Scientist: The target is a PilZ domain-containing protein from Sphingomonadales: MQDHHSLGAARRATRLKLFEPVLLRVQGLPVRAHLLDLSMTGALAHSDSPPQVGDHVVIEASALSVAGRVMWVRAKRFGVHFDLPLPQFTVDRVVRGD

The starting antibody Fv, with heavy (H:) and light (L:) chains each numbered sequentially, is: VH: QVQLVQSGAEVKKPGASVKVSCKASGYISIFDDINWMRQAPGQGLEWMGWIDLGNGVTTYADKFQGRVTFTLDTSISTAYMELSRLRSDDTAVYYCAREKLTSVSKVVDKWGQGTLVTVSS VL: DVVMTQSPLSLPVTLGQPASISCRSSQSLELVLGFQALHWYLQKPGQSPQLLIYLASNRAWGVPDRFSGSGSGTDFTLKISRVEAEDVGVYYCMQNVGSTLTFGQGTKLEIK

Co-folded model of the target and the binder:
């Protein structure tokens, strides 16, 4: 498995490597996905059944429920930009696994 | 931080091939791409294509289709660009660059130091 | 097949004065939600390019706030509010709205 660290100019302080199962809702329909990275303003995700660019989606997990727009899709990976940014406290909980 | 370290300068004759290496050190995600660019003396930047670090899928610019091949050796964190049937107008500095995957789009944010390839008889 | 056109191609500037570089694309660079797939790079003499501005208006880490980017659609601008000696080099805009990348021709900024 390759290096999972994600580094970038727009990265939030505690955002690091993830591979967390989530539920992705696309027009209300559930799709299995994995959260690969999370910040206050967006997420990187993976699904065997990825959404389409422009889809409005909800990412759901035990500590997270956030709506956003699919910005890009490449193979089975996609980026979601949130409608409203998450509190940093929420990002920290998901990244650290609280 | 990520560093991209490229192989040293090369001098080639017309008709030969060149293979430039790009070794990643530090943290690099399998969700990122490596792009290859070149810059002829006194000229601007020209995109040659990219390779996906996770699955090795490539996209080549039309101009280089059929002459360029990108490969990976994941065991040593190294990407390669091989350009064949070299001509004198292939003389350039060749760059690798990381394209970081973000939630909005991809961004080319880290460049190697460049590799001068001189093609002369 | 997106053509990127910069102007001016040569930009002599007096130290401490503002500078402005235009970049125009042959197609819209707009992404979902109005983000713009337009980025600016500086290549200082003898160096590889470095990211200045991403997504039209966001400064990369460590880039001074005298650099700003703006624009949308097909017309974009990079501004330097007060040119310093370290700003000398060639500035490139670049688009990645689709699966291929294209650069502008470059703008050479020099101190006169």
């Amino acid at each position: 498995m390759q290096d999972h660290h994600s580094l970038g100019a727009a990265r939030r302080a505690t955002r690091l490597k993830l591979f967390e199962p989530v539920l992705l809702r696309v027009q209300g329909l559930p799709v299995r996905a994995h959260l690969l990275d999370l910040s206050m303003t967006g997420a990187l995700a993976h699904s065997d059944s990825p959404p389409q660019v422009g889809d409005h989606v909800v990412i759901e997990a035990s500590a997270l429920s956030v709506a956003g727009r699919v910005m890009w899709v490449r193979a089975k990976r996609f980026g979601v930009h949130f409608d409203l940014p998450l509190p940093q406290f929420t990002v920290d909980r998901v990244v650290r696994g609280d | 931080q990520v560093q991209l370290v490229q192989s040293g300068a090369e001098v080639k004759k017309p008709g030969a091939s060149v293979k430039v290496s790009c070794k990643a050190s530090g943290y690099i995600s399998i969700f990122d791409d490596i792009n290859w660019m070149r810059q002829a003396p006194g000229q601007g930047l020209e995109w040659m294509g990219w390779i996906d670090l996770g699955n090795g899928v490539t996209t080549y610019a039309d101009k280089f289709q059929g002459r360029v091949t990108f490969t990976l050796d994941t065991s040593i964190s190294t990407a390669y660009m091989e350009l064949s049937r070299l001509r004198s107008d292939d003389t350039a500095v060749y760059y690798c660059a990381r394209e970081k995957l973000t939630s909005v789009s991809k961004v080319v944010d880290k460049w190697g130091q460049g590799t001068l390839v001189t093609v002369s008889s | 097949d997106v053509v990127m056109t910069q102007s001016p191609l040569s930009l002599p500037v007096t130290l401490g004065q503002p500078a402005s570089i235009s970049c125009r694309s042959s197609q819209s660079l707009e992404l979902v939600l109005g983000f713009q797939a337009l980025h600016w790079y500086l290549q200082k003499p003898g160096q590889s390019p470095q990211l200045l501005i991403y997504l039209a208006s966001n400064r990369a880490w460590g880039v001074p706030d005298r650099f700003s980017g703006s624009g949308s659609g097909t017309d974009f601008t990079l501004k330097i509010s007060r040119v310093e000696a370290e700003d000398v080099g060639v500035y490139y805009c670049m688009q990645n709205v689709g699966s291929t990348l294209t650069f502008g021709q470059g703008t050479k900024l020099e101190i006169k």

Colleague: The structures and binding effects we discuss are model predictions, not experimental findings.

Scientist: In your opinion, do H:Thr102Val and L:Val32Ile together push predicted affinity up or down?

Colleague: Down, so the starting design remains the baseline. One substitution removes a hydroxyl from CDR-H3 and the other enlarges a hydrophobic side chain in CDR-L1. Neither design can be placed reliably on the target, so contacts offer no explanation.

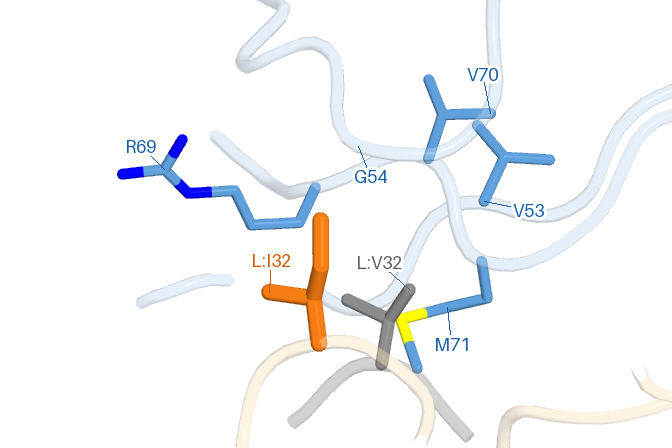
L:Val32Ile near target Val53, Arg69 and Met71, with the old side chain gray, the new one orange and target residues blue. The close-ups each come from a single predicted structure, whose polar contacts are dashed; the discussion ignores those that don't recur across predictions.

Scientist: Does H:Trp50Asp with H:Thr102Phe bring about stronger predicted binding than the baseline's?

Colleague: No, modelled binding weakens. CDR-H2 trades a large aromatic ring for an acid, while CDR-H3 gains a ring. The binding position remains uncertain, and I can't separate the two effects.

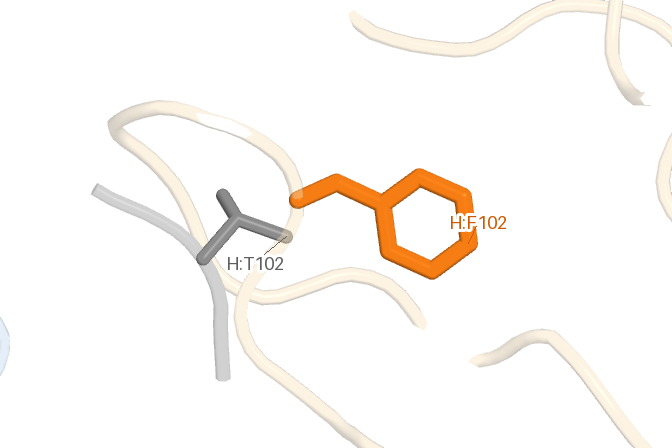
H:Thr102Phe, with the old binder laid onto the new pose.

Scientist: I need a binder at least as good as the baseline. Does the L:Ser99Asp mutant clear that bar?

Colleague: Yes, it is predicted to surpass it by far, and becomes the baseline. The binder now has a well-defined placement, in which this CDR-L3 aspartate hydrogen-bonds to the backbone of target Ala75. A carboxylate is a strong hydrogen-bond acceptor, so it may anchor the loop better than serine's hydroxyl.

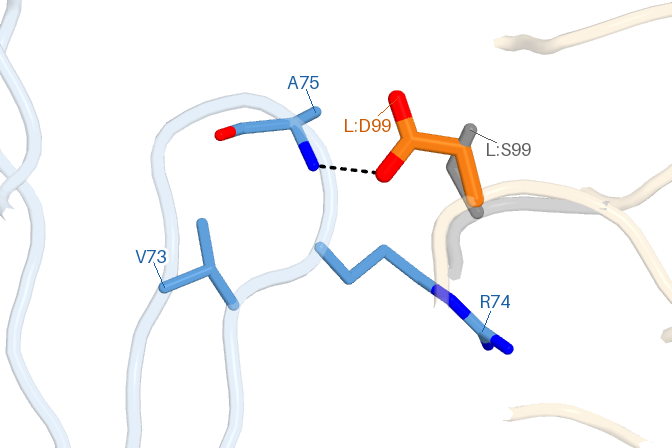
L:Ser99Asp beside target Val73, Arg74 and Ala75, with the old binder laid onto the new pose.

Scientist: How should H:Glu99Val rank against the baseline?

Colleague: Far below it in predicted binding. The CDR-H3 glutamate forms a salt bridge with target Arg74, whereas valine finds no lasting partner. The binder shifts, and although H:Asp52 picks up Arg74, H:Asp33 loses its bridge to target Arg77. The glutamate probably helps position the whole interface.

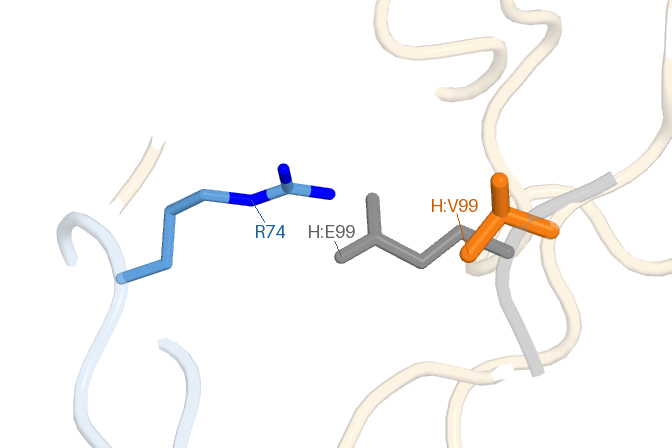
H:Glu99Val and target Arg74.

Scientist: Which way does L:Phe35Lys move the computed affinity?

Colleague: Up, and we carry it forward. Both side chains rest against target Met71 from CDR-L1, and nearby L:Leu31 gains contact with target Val53. Lysine may keep the packing through its long hydrocarbon stem while its charged tip suits the surrounding water.

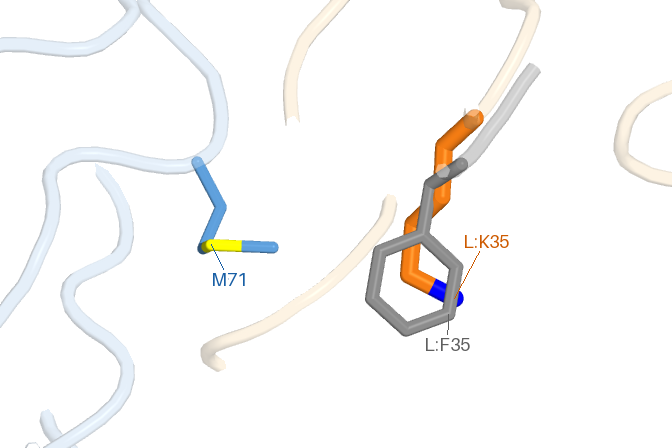
L:Phe35Lys and target Met71.

Scientist: Is H:Phe31Tyr expected to strengthen binding?

Colleague: No, predicted binding about matches the baseline, which we keep. Either ring at this CDR-H1 position lies against target Leu36, Asp37 and Leu44. Tyrosine adds a hydrogen bond to the Leu36 backbone, which perhaps only repays the cost of displacing water.

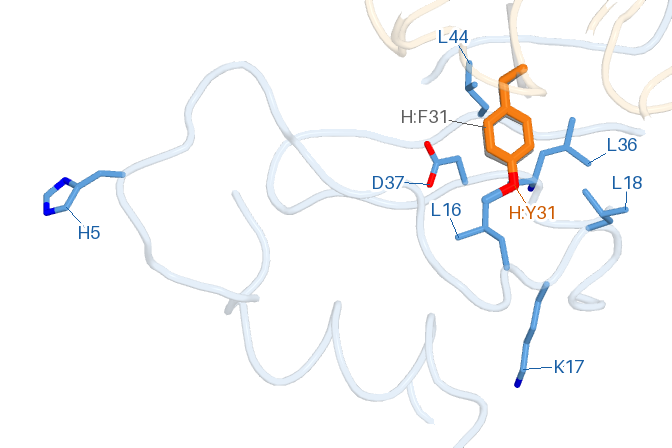
H:Phe31Tyr near target Leu36, Asp37 and Leu44.

Scientist: Does a mutant with H:Ile30Phe and L:Leu31Asp at least equal the baseline?

Colleague: No, it is predicted to fall far short. The CDR-H1 phenylalanine reaches target Arg12 and Leu16, where isoleucine has no stable contact. The aspartate still meets target Val53, but a charge beside that hydrophobic residue may be costly. H:Ser103 also loses its backbone hydrogen bond with target Val80. Either substitution could be responsible.

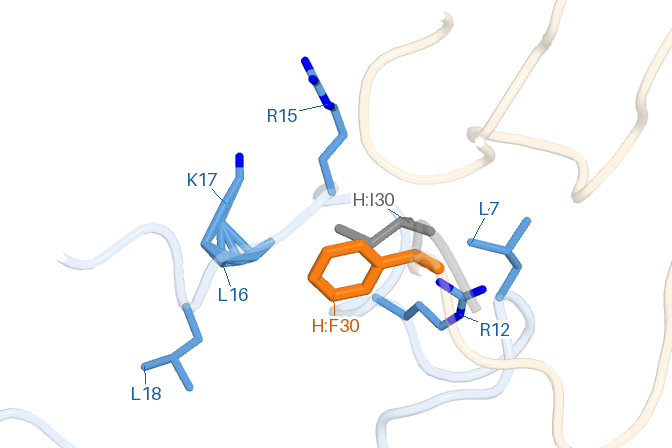
H:Ile30Phe near target Arg12, Arg15 and Leu16.

Scientist: Where would you rank H:Gly54Ser combined with L:Val32Ala?

Colleague: Above the baseline in modelled binding, so both are kept. Neither glycine nor serine at this CDR-H2 position steadily touches the target. Alanine keeps valine's contact with target Met71 but gives up Val53. L:Leu33 now settles against target Arg69 and Met71, while L:Leu31 and L:Lys35 lose their packing. The smaller residue may let CDR-L1 reseat, though the serine could also contribute.

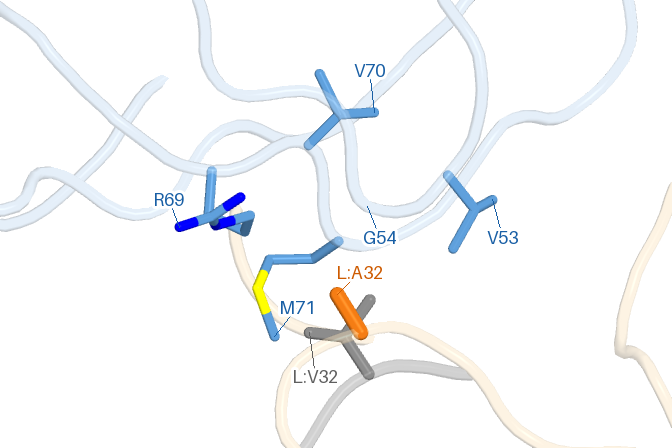
L:Val32Ala near target Val53, Arg69 and Met71.

Scientist: Would you expect L:Ala32Leu to raise or lower affinity?

Colleague: Lower it, by the prediction. Leucine touches target Gly54 and Arg69 as well as Met71, but its neighbour L:Leu33 loses Arg69. I infer that bulk here competes with the neighbour's packing, so reaching more of the target need not help.

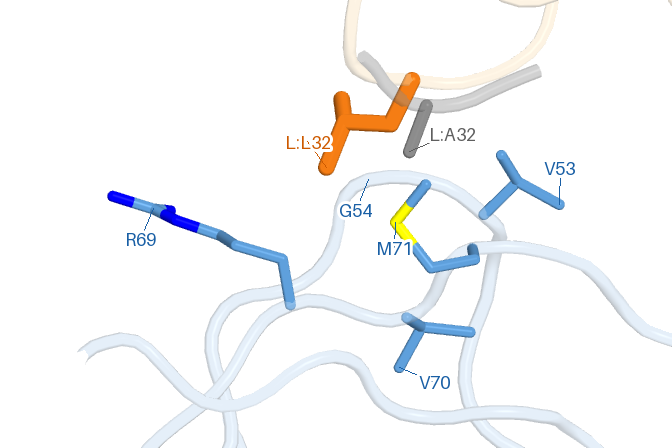
L:Ala32Leu near target Gly54, Arg69 and Met71.

Scientist: Does H:Tyr27Thr give tighter modelled binding?

Colleague: No, it comes out about the same, and the baseline stands. This CDR-H1 tyrosine only grazes target Arg12, and threonine only brushes target Ser6, so the position looks peripheral.

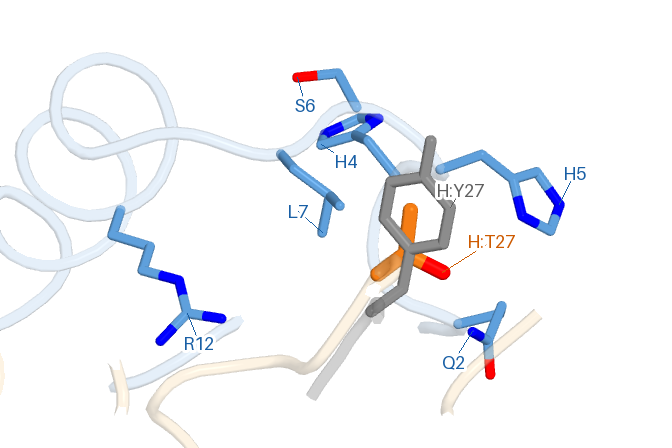
H:Tyr27Thr near target Ser6, Leu7 and Arg12.

Scientist: If the baseline is my minimum, does L:Leu101Glu qualify?

Colleague: Yes, it is predicted to match it, though it isn't carried forward. In CDR-L3, leucine scarcely reaches target Arg74, whereas glutamate forms a salt bridge with it. That arginine already pairs with H:Asp33 and H:Glu99, so another acid may have little to add.

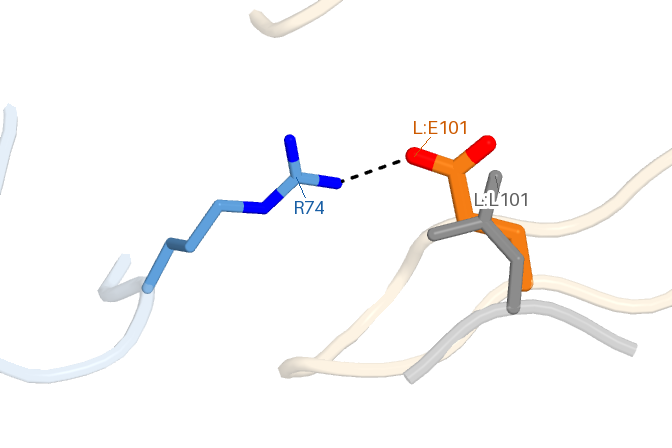
L:Leu101Glu and target Arg74.

Scientist: How does H:Phe31Trp together with L:Leu101Glu rank?

Colleague: Level with the baseline in computed binding, so neither is adopted. The glutamate again bridges to target Arg74. Tryptophan keeps the packing against target Leu36 and Leu44, loses Asp37, and hydrogen-bonds to the Leu36 backbone, while its own backbone bonds to target Arg77. This patch seems to accept different aromatic rings.

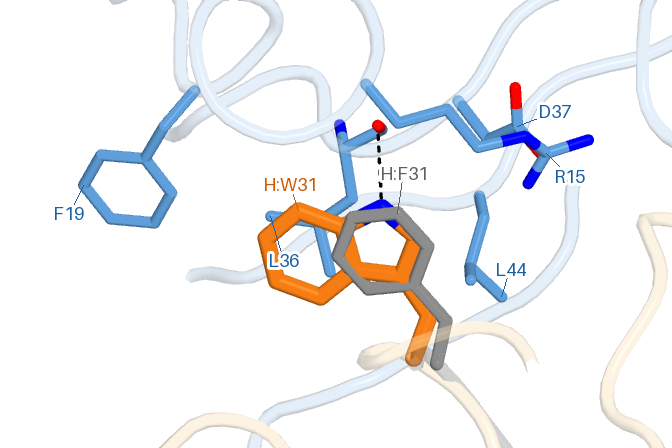
H:Phe31Trp near target Leu36, Asp37 and Leu44.

Scientist: What is your view of H:Phe31Glu with H:Lys106Tyr: predicted affinity up or down?

Colleague: Down, by a lot, and the binder shifts on the target. Glutamate still touches target Leu36 and Leu44 but loses Asp37. In CDR-H3, tyrosine lies against target Trp72 and Arg74, as lysine does. An acid seems ill suited to a patch of leucines and aspartate, but neither substitution is assessed alone.

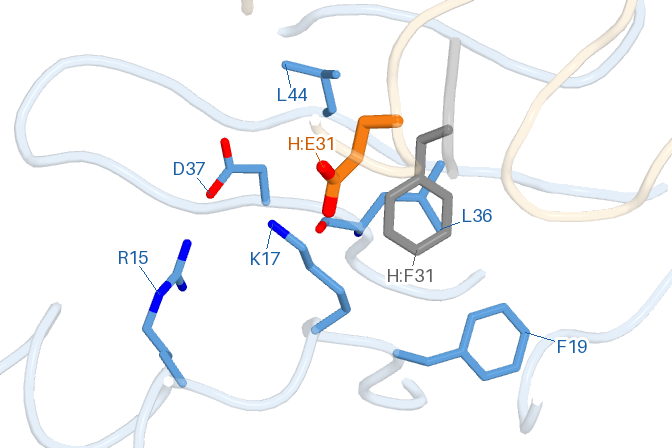
H:Phe31Glu near target Leu36, Asp37 and Leu44.

Scientist: Does H:Lys106Pro produce stronger computed binding?

Colleague: No, it is predicted to weaken. Proline keeps contact with target Trp72 and Arg74 and removes a positive charge close to that arginine. However, although the loop gains other contacts, H:Ser103 loses its backbone bond with target Val80 and H:Val104 leaves target His81. Proline's rigid backbone may distort CDR-H3 enough to outweigh any relief from repulsion.

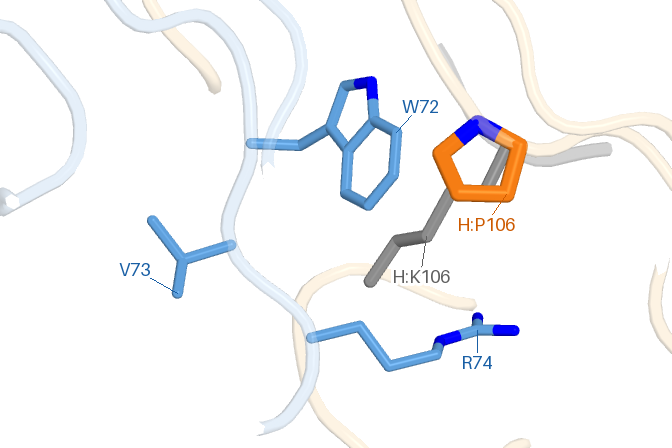
H:Lys106Pro near target Trp72, Val73 and Arg74.

Scientist: Does H:Tyr27Leu plus H:Asp52Gly meet the standard the baseline sets?

Colleague: Yes, it roughly matches it in the prediction, without replacing it. Leucine swaps a glancing contact with target Arg12 for one with Leu7. Glycine gives up the CDR-H2 aspartate's packing and salt bridge with target Arg77. That bridge appears dispensable, perhaps because H:Asp33 also pairs with Arg77, although the leucine could be masking a loss.

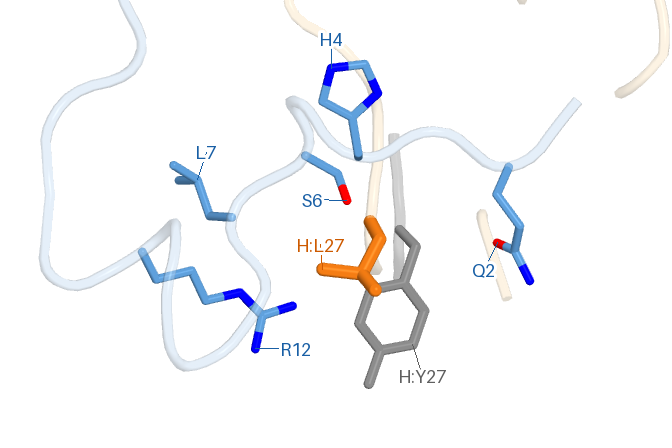
H:Tyr27Leu near target Ser6, Leu7 and Arg12.

Scientist: Where does H:Asp33Gly stand against the baseline?

Colleague: Far below it in predicted binding. This CDR-H1 aspartate forms salt bridges with both target Arg74 and Arg77, and glycine holds neither. New hydrogen bonds from H:Asn35 and H:Ser54 reach those arginines, but neutral partners apparently cannot replace the charge. Glycine's flexibility might add to the cost.

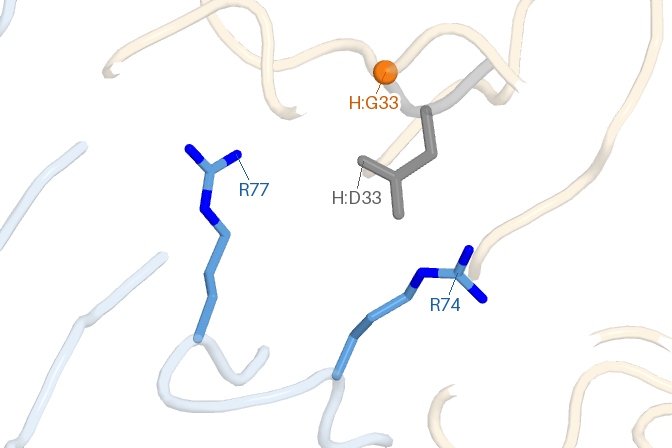
H:Asp33Gly with target Arg74 and Arg77.

Scientist: Do you think L:Leu101Arg sends modelled affinity up or down?

Colleague: Sharply down. Leucine lightly touches target Arg74, but the arginine mutant has no reliable placement, so its contacts are unknown. Repulsion from Arg74 is a plausible cause, and fits with both leucine and glutamate being tolerated here.

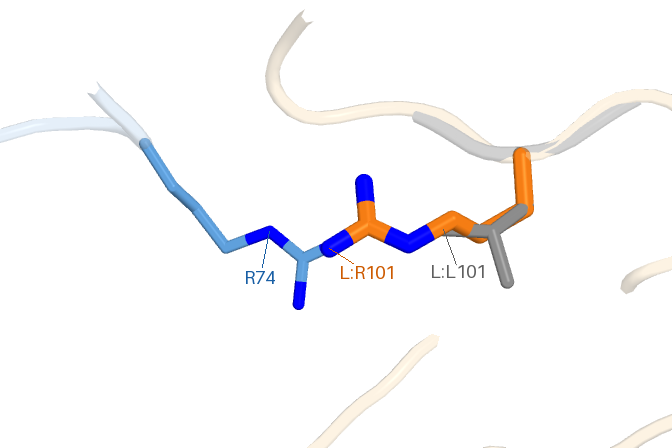
L:Leu101Arg and target Arg74, with the mutant laid onto the earlier design's pose.

Scientist: Which design ranks best overall?

Colleague: The one carrying L:Ser99Asp, L:Phe35Lys, H:Gly54Ser and L:Val32Ala. Its interface is modelled with confidence, and it is predicted to bind far better than the start: VH: QVQLVQSGAEVKKPGASVKVSCKASGYISIFDDINWMRQAPGQGLEWMGWIDLSNGVTTYADKFQGRVTFTLDTSISTAYMELSRLRSDDTAVYYCAREKLTSVSKVVDKWGQGTLVTVSS VL: DVVMTQSPLSLPVTLGQPASISCRSSQSLELALGKQALHWYLQKPGQSPQLLIYLASNRAWGVPDRFSGSGSGTDFTLKISRVEAEDVGVYYCMQNVGDTLTFGQGTKLEIK

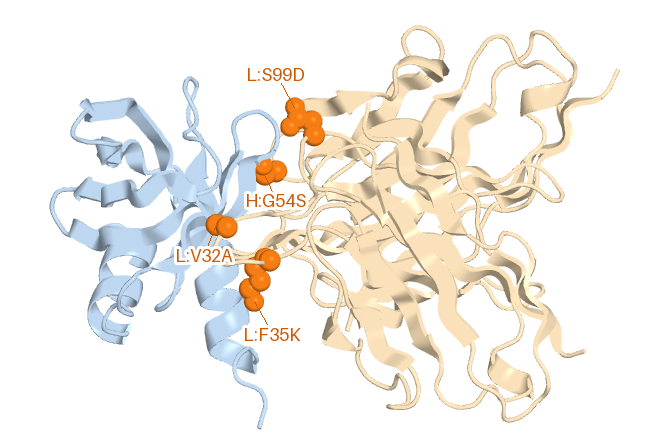
The whole final complex, with the target pale blue, the binder pale orange and side chains that differ from the start as orange spheres.

Scientist: What does this target want from a binder?

Colleague: The predictions favor acids around target Arg74 and Arg77, above all H:Asp33 and H:Glu99, with L:Asp99 bonding to the backbone of target Ala75. Further salt bridges, from H:Asp52 or a glutamate at L:101, seem to matter less. H:Trp50 also lies against Arg74, though its contribution is never isolated.

They also favor an aromatic ring at H:31 over target Leu36 and Leu44, and a small residue at L:32, which appears to leave L:Leu33 room against target Arg69 and Met71. At L:35, lysine is preferred to phenylalanine. CDR-H3 fares best lying along target Trp72 with the H:Ser103 backbone paired to target Val80.

The predictions argue against removing the central acids, or placing arginine at L:101, proline at H:106 or leucine at L:32. Acids at H:31 and L:31 also look unfavorable, though that evidence comes only from paired substitutions.